# Designing a helical minibinder against UreE

The target is UreE from Bacillaceae, an accessory protein that helps deliver nickel to urease. The sequence used here may cover only one domain of it.

Target sequence: MIVEQIVTNIEKMGKEEIEKRHIEKVYLESTHLVKRIQRVTTDHGKEIGIRLKDPRDLVAGDVLHMDDKSLIIIDVLSDDLLVIQPRSLKEMGTIAHQLGNRHLPAQFEENDMLVQYDYLVEELLQGLQIPYKHEDRKVKQAFRHIGHSHE

Starting binder, 71 residues: GGLTKDEIAFELADAIDENDDDFYRAFEDAFYDSDDAYEFLDALEDLVREFNYYDPRFYRDLRRFIREVRQ

The predicted pose of the binder on its target:
């Protein structure tokens, strides 16, 4: 099976449309979400060639295949994260500037900054006394390097 | 070999390190810009030559693969 385009995303589907179908999953590392050309295998052993015509990243919940009986969707494996919880705009600015200077990819939620775990980053956060958590979490989008992935 | 453009692309995608985003993007562009496997392989050789400065191990592995496919 070759997938040339993403059908939709599970978040855009109504609950009834999802529940009436059998779900097969392709589990991907978050770092593989940037690959438009890749071979993957579903949790039922079906091999799929992804070959996207449009230049876009894969996103968690993307539907690779949909028919009346089944869905094949992307489910992203957990990353080992530092969830940085700055208490002020100054703290957010300070840590974002320092990690940006190190070219570390980051994602942002409303008040939090997410980076992949690195013990040197953890030591930096401890030294700056900026609150954080170390936890496993599924991200929706790939981590992209600053300056390489802006386009 | 007698590999198609698609088969070549999937074999390389399995081997390409995702940490080299610039090469991976150039590889994808070479696939979509080429008309057949011969053009694709020629474009890949040019990319390896361009990127060899940044990753000499990648150049060696890719050149070996290209030779095997052309045989």
């Amino acid at each position: 099976m070759i997938v040339e385009q993403i059908v939709t995303n599970i978040e855009k589907m109504g609950k009834e449309e999802i529940e009436k179908r059998h779900i097969e999953k392709v589990y991907l590392e978050s770092t593989h979400l940037v690959k438009r050309i890749q071979r993957v295998t579903t949790d039922h052993g079906k091999e799929i060639g992804i070959r996207l015509k449009d230049p876009r990243d894969l996103v968690a919940g993307d539907v690779l295949h949909m028919d009346d009986k089944s869905l094949i969707i992307i489910d992203v494996l957990s990353d080992d994260l530092l969830v940085i919880q700055p208490r002020s705009l100054k703290e957010m600015g300070t840590i974002a500037h320092q990690l940006g200077n190190r070219h570390l990819p980051a994602q942002f939620e409303e008040n939090d900054m997410l980076v992949q775990y690195d013990y040197l980053v953890e030591e930096l956060l401890q030294g700056l006394q900026i609150p954080y958590k170390h936890e496993d979490r599924k991200v929706k989008q790939a981590f992209r390097h600053i300056g390489h992935s802006h386009e | 070999g007698g590999l198609t453009k698609d088969e070549i692309a999937f074999e390389l995608a399995d081997a390409i390190d995702e940490n080299d985003d610039d090469f991976y993007r150039a590889f994808e562009d070479a696939f979509y810009d080429s008309d057949d496997a011969y053009e694709f392989l020629d474009a890949l050789e040019d990319l390896v030559r361009e990127f060899n400065y940044y990753d000499p191990r990648f150049y060696r592995d890719l050149r070996r693969f290209i030779r095997e496919v052309r045989q």

The site centers on the target's Lys35, Arg36, Ile37, Gln38 and Arg39, with Ile2 and the stretch from Gly49 to Leu52 nearby. It mixes positive charges with nonpolar surface, and the binder meets it with its first two helices.

All structures and binding effects here are computed; none is measured. Each step mutates the parent, meaning the best design so far, and is compared with it.

## The Arg51 side of the site

Step 1. What happens with Asp6→Arg and Glu18→Gln?

Result: The variant comes out far behind in the prediction and has no reliable pose. In the parent, binder Asp6 forms a salt bridge with target Arg51, while Glu18 has no lasting contact. Arginine at position 6 would turn attraction into repulsion, the likelier cause of the drop.

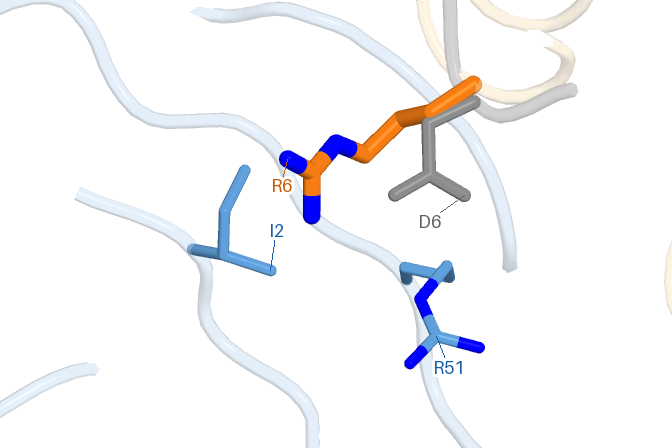
Asp6→Arg near target Ile2 and Arg51, with the old side chain gray, the new one orange and target residues blue. Dashes in these pictures mark polar contacts in a single prediction; the text counts only contacts that most of the models share.

Step 2. How do Asp21→Ala and Phe31→Met fare?

Result: They fall behind in the prediction, leaving the binder's placement uncertain. Binder Asp21 only grazes target Arg144 and His145, but Phe31 rests on target Ile37 and Arg51. Flexible methionine may fill that space less well than a flat ring.

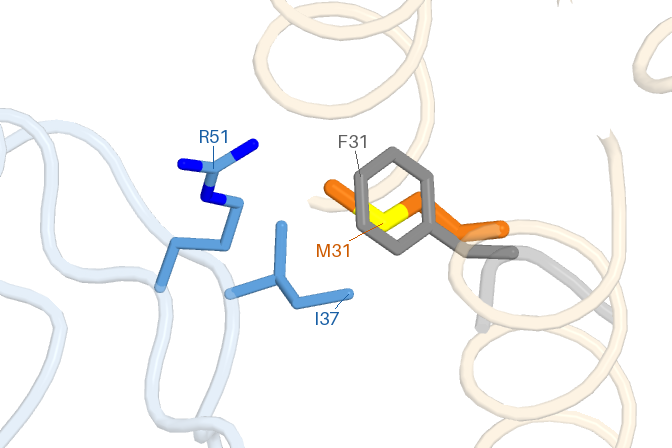
Phe31→Met beside target Ile37 and Arg51.

Step 3. What about Phe31→Ile with Tyr32→Met?

Result: The prediction puts this pair behind, with no dependable pose. Binder Tyr32 normally lies against target Leu52 and Lys53 and hydrogen-bonds to the Leu52 backbone. Methionine has no hydroxyl to offer, and removing two neighboring rings probably weakens this end of helix 2.

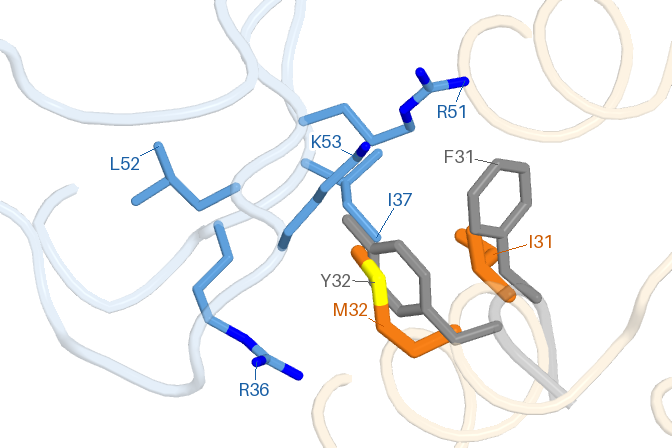
Phe31→Ile and Tyr32→Met among target Arg36, Ile37, Arg51, Leu52 and Lys53.

## Around Lys35 and Ile37

Step 4. What do Gly1→Ser and Asp17→Phe do?

Result: The variant comes out ahead in the prediction and becomes the parent. Binder position 1 has no stable contact before or after. Asp17 has none either, whereas Phe17 packs against target His32, Val34 and Lys35, so added nonpolar contact is the likely benefit. Binder Asp14 also gains a salt bridge to target Lys35, while Asp29 loses one to target Arg36.

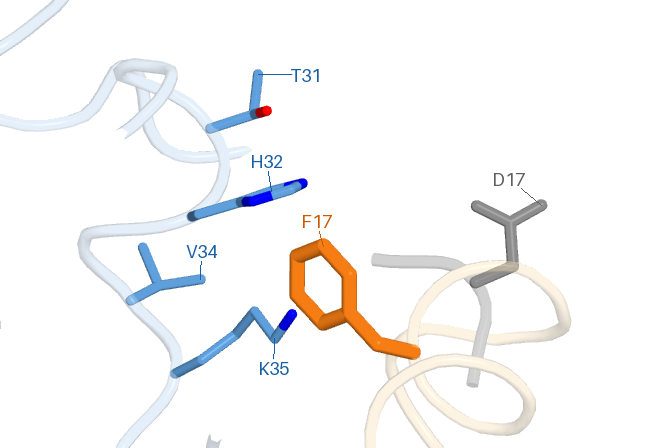
Asp17→Phe beside target Thr31, His32, Val34 and Lys35.

Step 5. How does the parent respond to Phe17→Tyr and Glu28→Asp?

Result: Predicted binding drops far behind, and no pose is trustworthy. Tyrosine adds a polar hydroxyl to the ring lying on target His32, Val34 and Lys35. Aspartate shortens binder Glu28, which touches target Ile37 and holds Arg36 by both a salt bridge and a backbone hydrogen bond. Either mutation could be responsible.

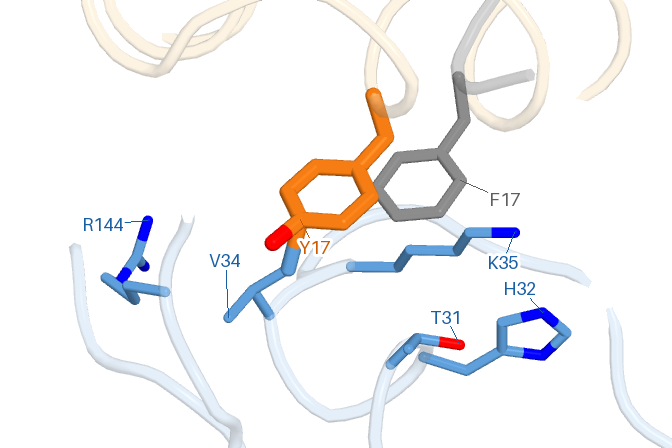
Phe17→Tyr near target Thr31, His32, Val34, Lys35 and Arg144.

Step 6. What follows from Ala9→Val, Phe10→Thr and Asp21→Tyr?

Result: These land far behind in the prediction, without a settled pose. Binder Ala9 and Asp21 hardly reach the target, but Phe10 covers target Ile2, Ile37, Gln38, Arg39, Gly49 and Ile50. Small, polar threonine probably leaves that patch underfilled. Both it and valine are also branched near the backbone, which helices tend to disfavor.

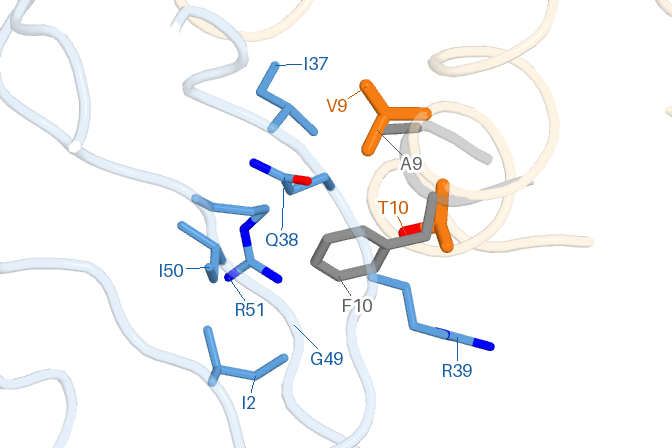
Phe10→Thr and Ala9→Val facing target Ile2, Ile37 to Arg39 and Gly49 to Arg51.

Step 7. Where do Tyr24→Arg and Phe31→Trp leave the design?

Result: It comes out far behind in the prediction. Binder Trp31 keeps the contacts with target Ile37 and Arg51. Arg24, however, loses tyrosine's hydrogen bond to the target Ile37 backbone and brings a positive charge close to target Lys35. Binder Asp14 and Phe17 both lose Lys35, a disruption that seems to outweigh new contacts with target His32, Arg144 and His145.

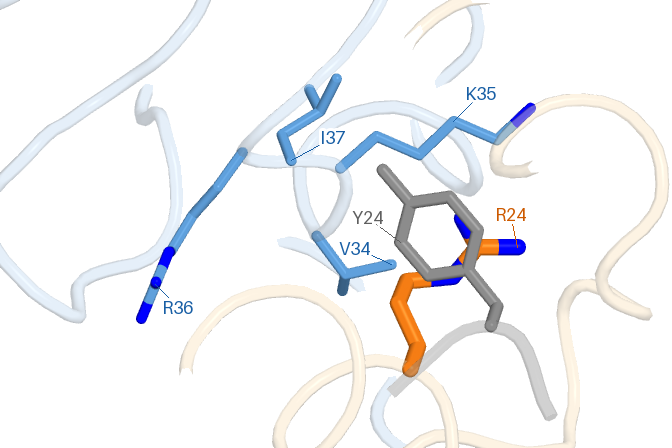
Tyr24→Arg beside target Val34, Lys35, Arg36 and Ile37.

## The target's arginines

Step 8. What is the effect of Glu11→Lys and Glu18→Gln?

Result: In the prediction, the variant trails the parent. Binder Glu11 pairs with target Arg39, and lysine, carrying the opposite charge, finds no regular partner. Gln18 gives up only a faint touch on target His32, so the lost salt bridge is the more plausible explanation.

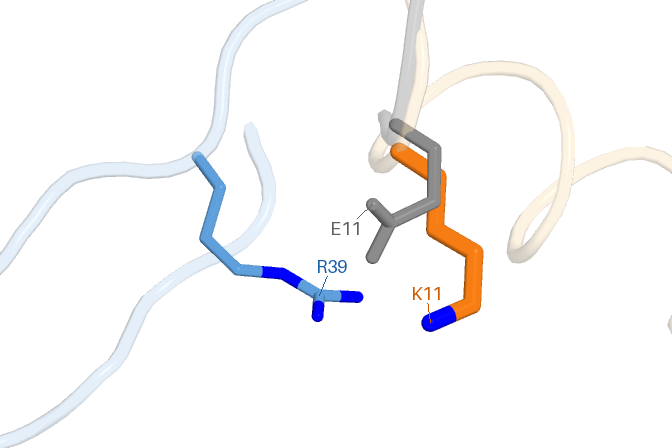
Glu11→Lys near target Arg39.

Step 9. How do Asp6→Asn and Asp14→Ser compare with the parent?

Result: They finish far behind in the prediction. Binder Asn6 still touches target Arg51, but a hydrogen bond replaces the salt bridge. Ser14 scarcely reaches target Lys35, its predecessor's salt-bridge partner. Binder Asp29 regains its bridge to target Arg36, which apparently cannot offset losing two charge pairs.

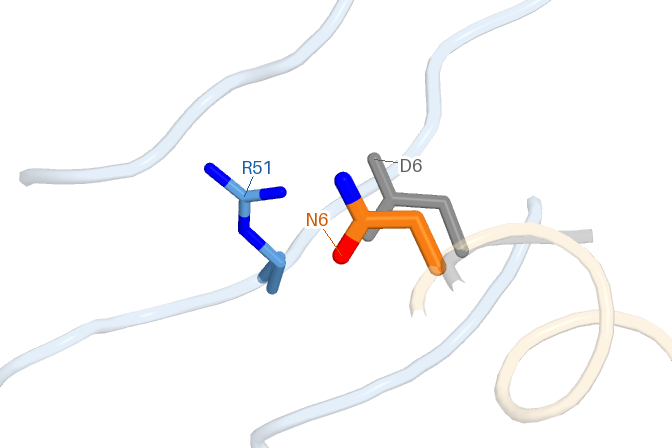
Asp6→Asn beside target Arg51.

Step 10. What comes of Glu28→Asp with Tyr32→Ala?

Result: The prediction leaves this variant far behind. Binder Asp28 retains the salt bridge to target Arg36 but loses the backbone hydrogen bond and the packing on Arg36 and Ile37. Ala32 loses all of tyrosine's contacts, with target Arg36, Ile37, Leu52 and Lys53. Keeping the charge seems insufficient when both side chains shrink.

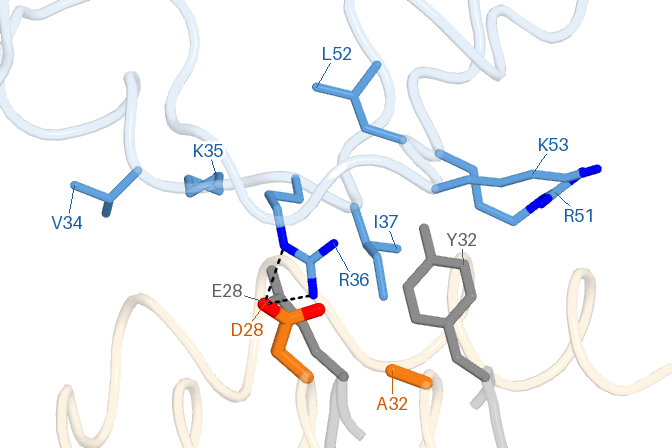
Glu28→Asp and Tyr32→Ala opposite target Val34 to Ile37 and Arg51 to Lys53.

## The patch between Ile2 and Ile37

Step 11. What happens with Phe10→Leu and Asp21→Arg?

Result: This pair moves ahead in the prediction and is carried forward. Binder Leu10 keeps the ring's contacts except target Ile50, and Ala9 now packs on target Ile37. Arg21 rests against target His145, which aspartate only brushed. Leucine may let helix 1 sit more snugly, but the gain cannot be assigned to one mutation.

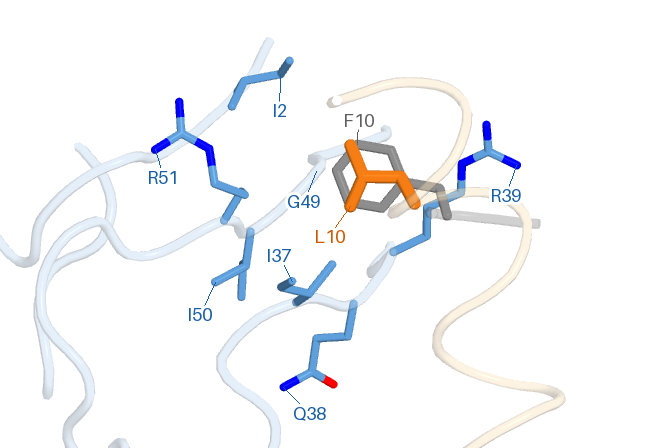
Phe10→Leu facing target Ile2, Ile37 to Arg39 and Gly49 to Arg51.

Step 12. How do Leu10→Glu and Tyr24→Asp fare?

Result: The design slips far behind in the prediction and lacks a credible pose. Glu10 would push a charge against target Ile2 and Ile37. Asp24 is probably too short to replace a tyrosine that lies on target Lys35 and hydrogen-bonds to the backbone of Arg36 and Ile37. A positive site does not necessarily welcome acids everywhere.

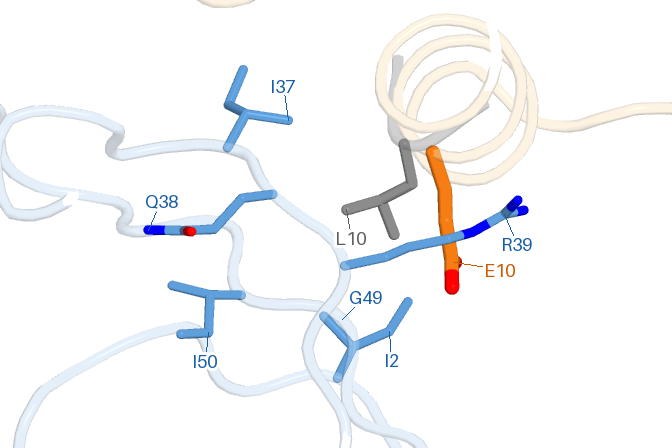
Leu10→Glu, laid onto the parent's pose, near target Ile2, Ile37 to Arg39, Gly49 and Ile50.

Step 13. What about Leu10→Val, Glu11→Gln and Arg25→Tyr?

Result: Together they come out far behind in the prediction, with no clear placement. Valine has less reach into the patch at target Ile2 and Ile37, and glutamine cannot form the salt bridge to target Arg39. Those costs may swamp any relief from moving binder Arg25's charge out of range of target Arg36.

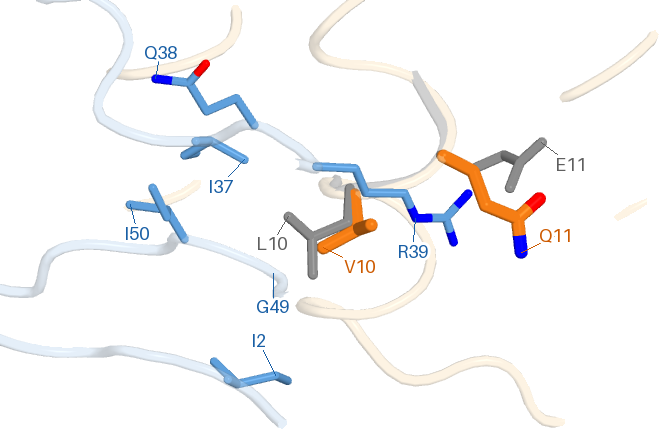
Leu10→Val and Glu11→Gln, laid onto the parent's pose, near target Ile2, Ile37 to Arg39, Gly49 and Ile50.

## The stretch from His32 to Arg39

Step 14. What do Asp6→Asn and Glu28→Met do?

Result: Predicted binding is behind the parent's. Binder Asn6 again trades the salt bridge with target Arg51 for a hydrogen bond. Met28 still touches target Arg36 but loses the salt bridge, the backbone hydrogen bond and the contact with Ile37. Binder Leu10 also exchanges target Ile2 and Gln38 for Arg51, suggesting a shifted fit.

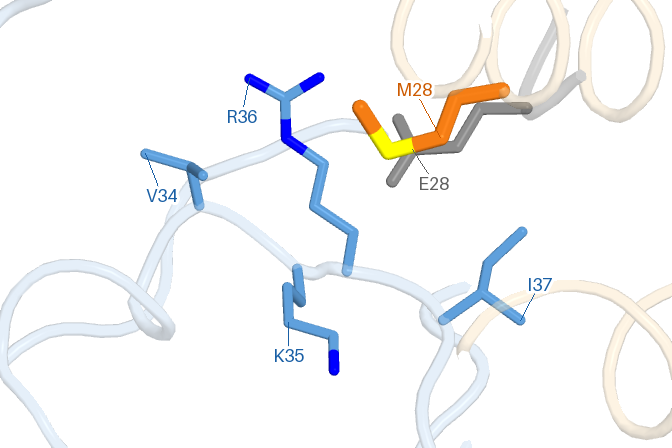
Glu28→Met beside target Val34, Lys35, Arg36 and Ile37.

Step 15. Where do Asp14→Asn, Arg25→Trp and Phe27→Met lead?

Result: The prediction places them ahead, making this the new parent. Binder Asn14 swaps a salt bridge with target Lys35 for hydrogen bonds to Lys35 and the Arg39 backbone. Trp25 removes a positive charge near target Arg36 and packs on target Val34 and His148. Position 27 only skims target Ile37 either way, so the other two mutations probably matter more. Binder Tyr32 also shifts its packing from target Leu52 to Arg36, Ile37 and Arg51.

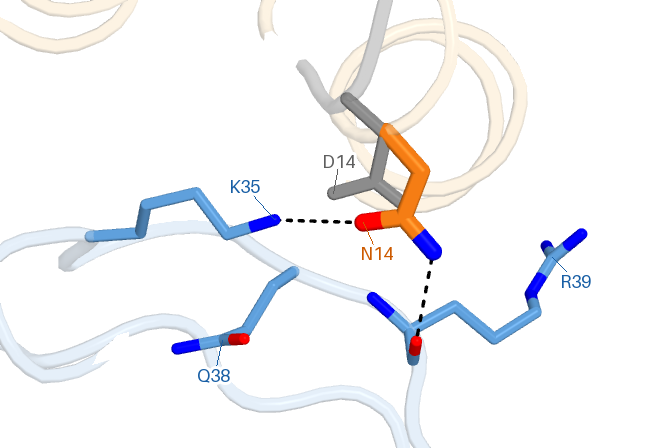
Asp14→Asn beside target Lys35, Gln38 and Arg39.

Step 16. What is the effect of Tyr24→His and Met27→Ser?

Result: The variant sits far behind in the prediction. Binder His24 still lies on target Lys35, but the shorter side chain loses the hydrogen bonds to the Arg36 and Ile37 backbone. Ser27 loses its slight contact and may support the helix less well. Binder Leu10 also leaves target Ile37, hinting at wider loosening.

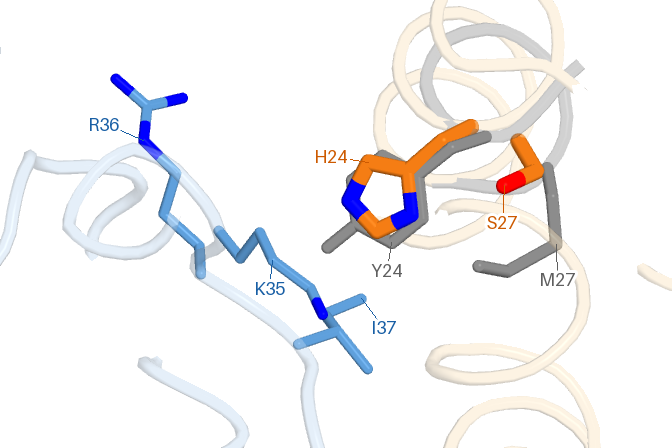
Tyr24→His and Met27→Ser near target Lys35, Arg36 and Ile37.

Step 17. How does the parent respond to Leu10→Ile and Phe17→Arg?

Result: This version comes out behind in the prediction. Binder Ile10 keeps target Ile2 and Gly49 and gains Arg39, but loses Ile37 and Gln38. Arg17 makes none of phenylalanine's contacts with target His32 and Lys35, perhaps because the lysine repels it. Binder Asn14 also loses its backbone hydrogen bond.

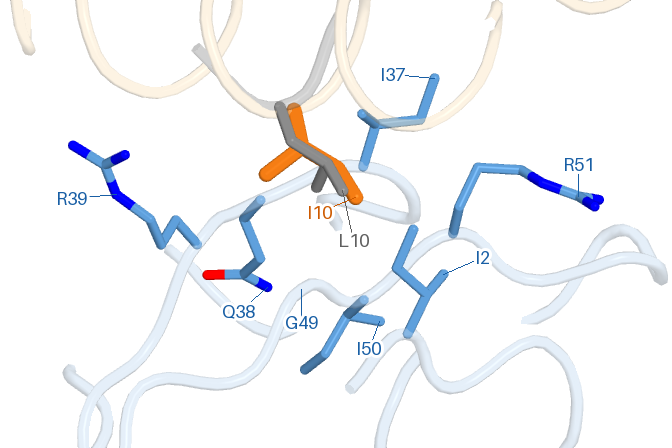
Leu10→Ile facing target Ile2, Ile37 to Arg39 and Gly49 to Arg51.

Step 18. What follows from Ala9→Ile, Phe17→Ile and Glu28→Ile?

Result: The prediction puts the trio far behind and yields no convincing pose. Binder Ala9 already touches target Ile37, so isoleucine may crowd it. Ile17 removes the ring from target His32 and Lys35, and the Ile28 side chain cannot hydrogen-bond to the target Arg36 backbone.

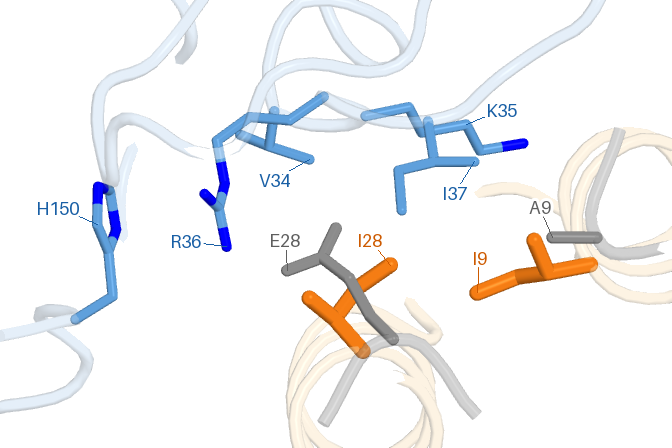
Glu28→Ile and Ala9→Ile near target Val34 to Ile37 and His150.

Step 19. What happens with Glu28→Gln and Tyr32→Phe?

Result: They end up behind in the prediction. Binder Gln28 keeps the hydrogen bond to the target Arg36 backbone but loses its charge and its contact with Ile37. Phe32 preserves the ring's packing but, lacking a hydroxyl, cannot bond to the target Leu52 backbone. Either loss could explain the decline.

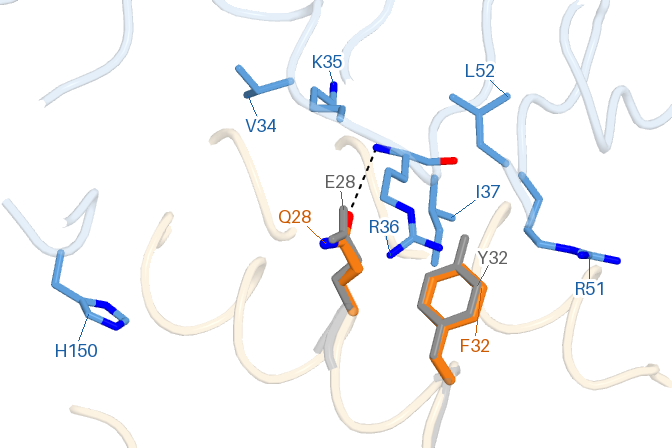
Tyr32→Phe and Glu28→Gln near target Val34 to Ile37, Arg51, Leu52 and His150.

## The whole interface

The best design is the one from step 15, which comes out far ahead of the start in the prediction and has a confidently modelled interface. It carries Gly1→Ser, Phe10→Leu, Asp14→Asn, Asp17→Phe, Asp21→Arg, Arg25→Trp and Phe27→Met.

Final sequence: SGLTKDEIALELANAIFENDRDFYWAMEDAFYDSDDAYEFLDALEDLVREFNYYDPRFYRDLRRFIREVRQ

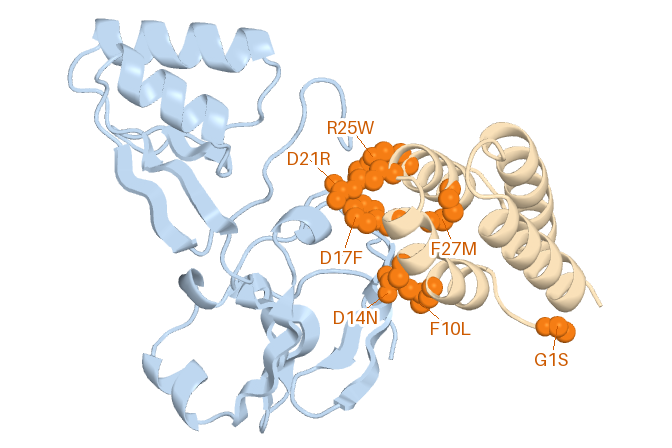
The final complex, with the target pale blue, the binder pale orange and side chains that differ from the start as orange spheres.

What does this target want from a binder? Every step combines mutations, so individual preferences are inferences.

The predictions favor nonpolar cover around target Ile37, with a small Ala9, leucine at binder position 10 and Phe31, alongside Ala13. They also favor rings at the rim: Phe17 on target His32 and Lys35, and Trp25 on target Val34 and His148.

Polar groups do best with specific partners. Binder Asp6 and Glu11 pair with target Arg51 and Arg39, while Asn14, Tyr24, Glu28 and Tyr32 have the reach and chemistry to hydrogen-bond to the target's backbone.

The predictions argue against positive charges at binder positions 6, 11, 17 and 24, against short, polar or β-branched residues at position 10, and against shortening the side chains at 24, 28 and 32 or removing their hydrogen-bonding groups.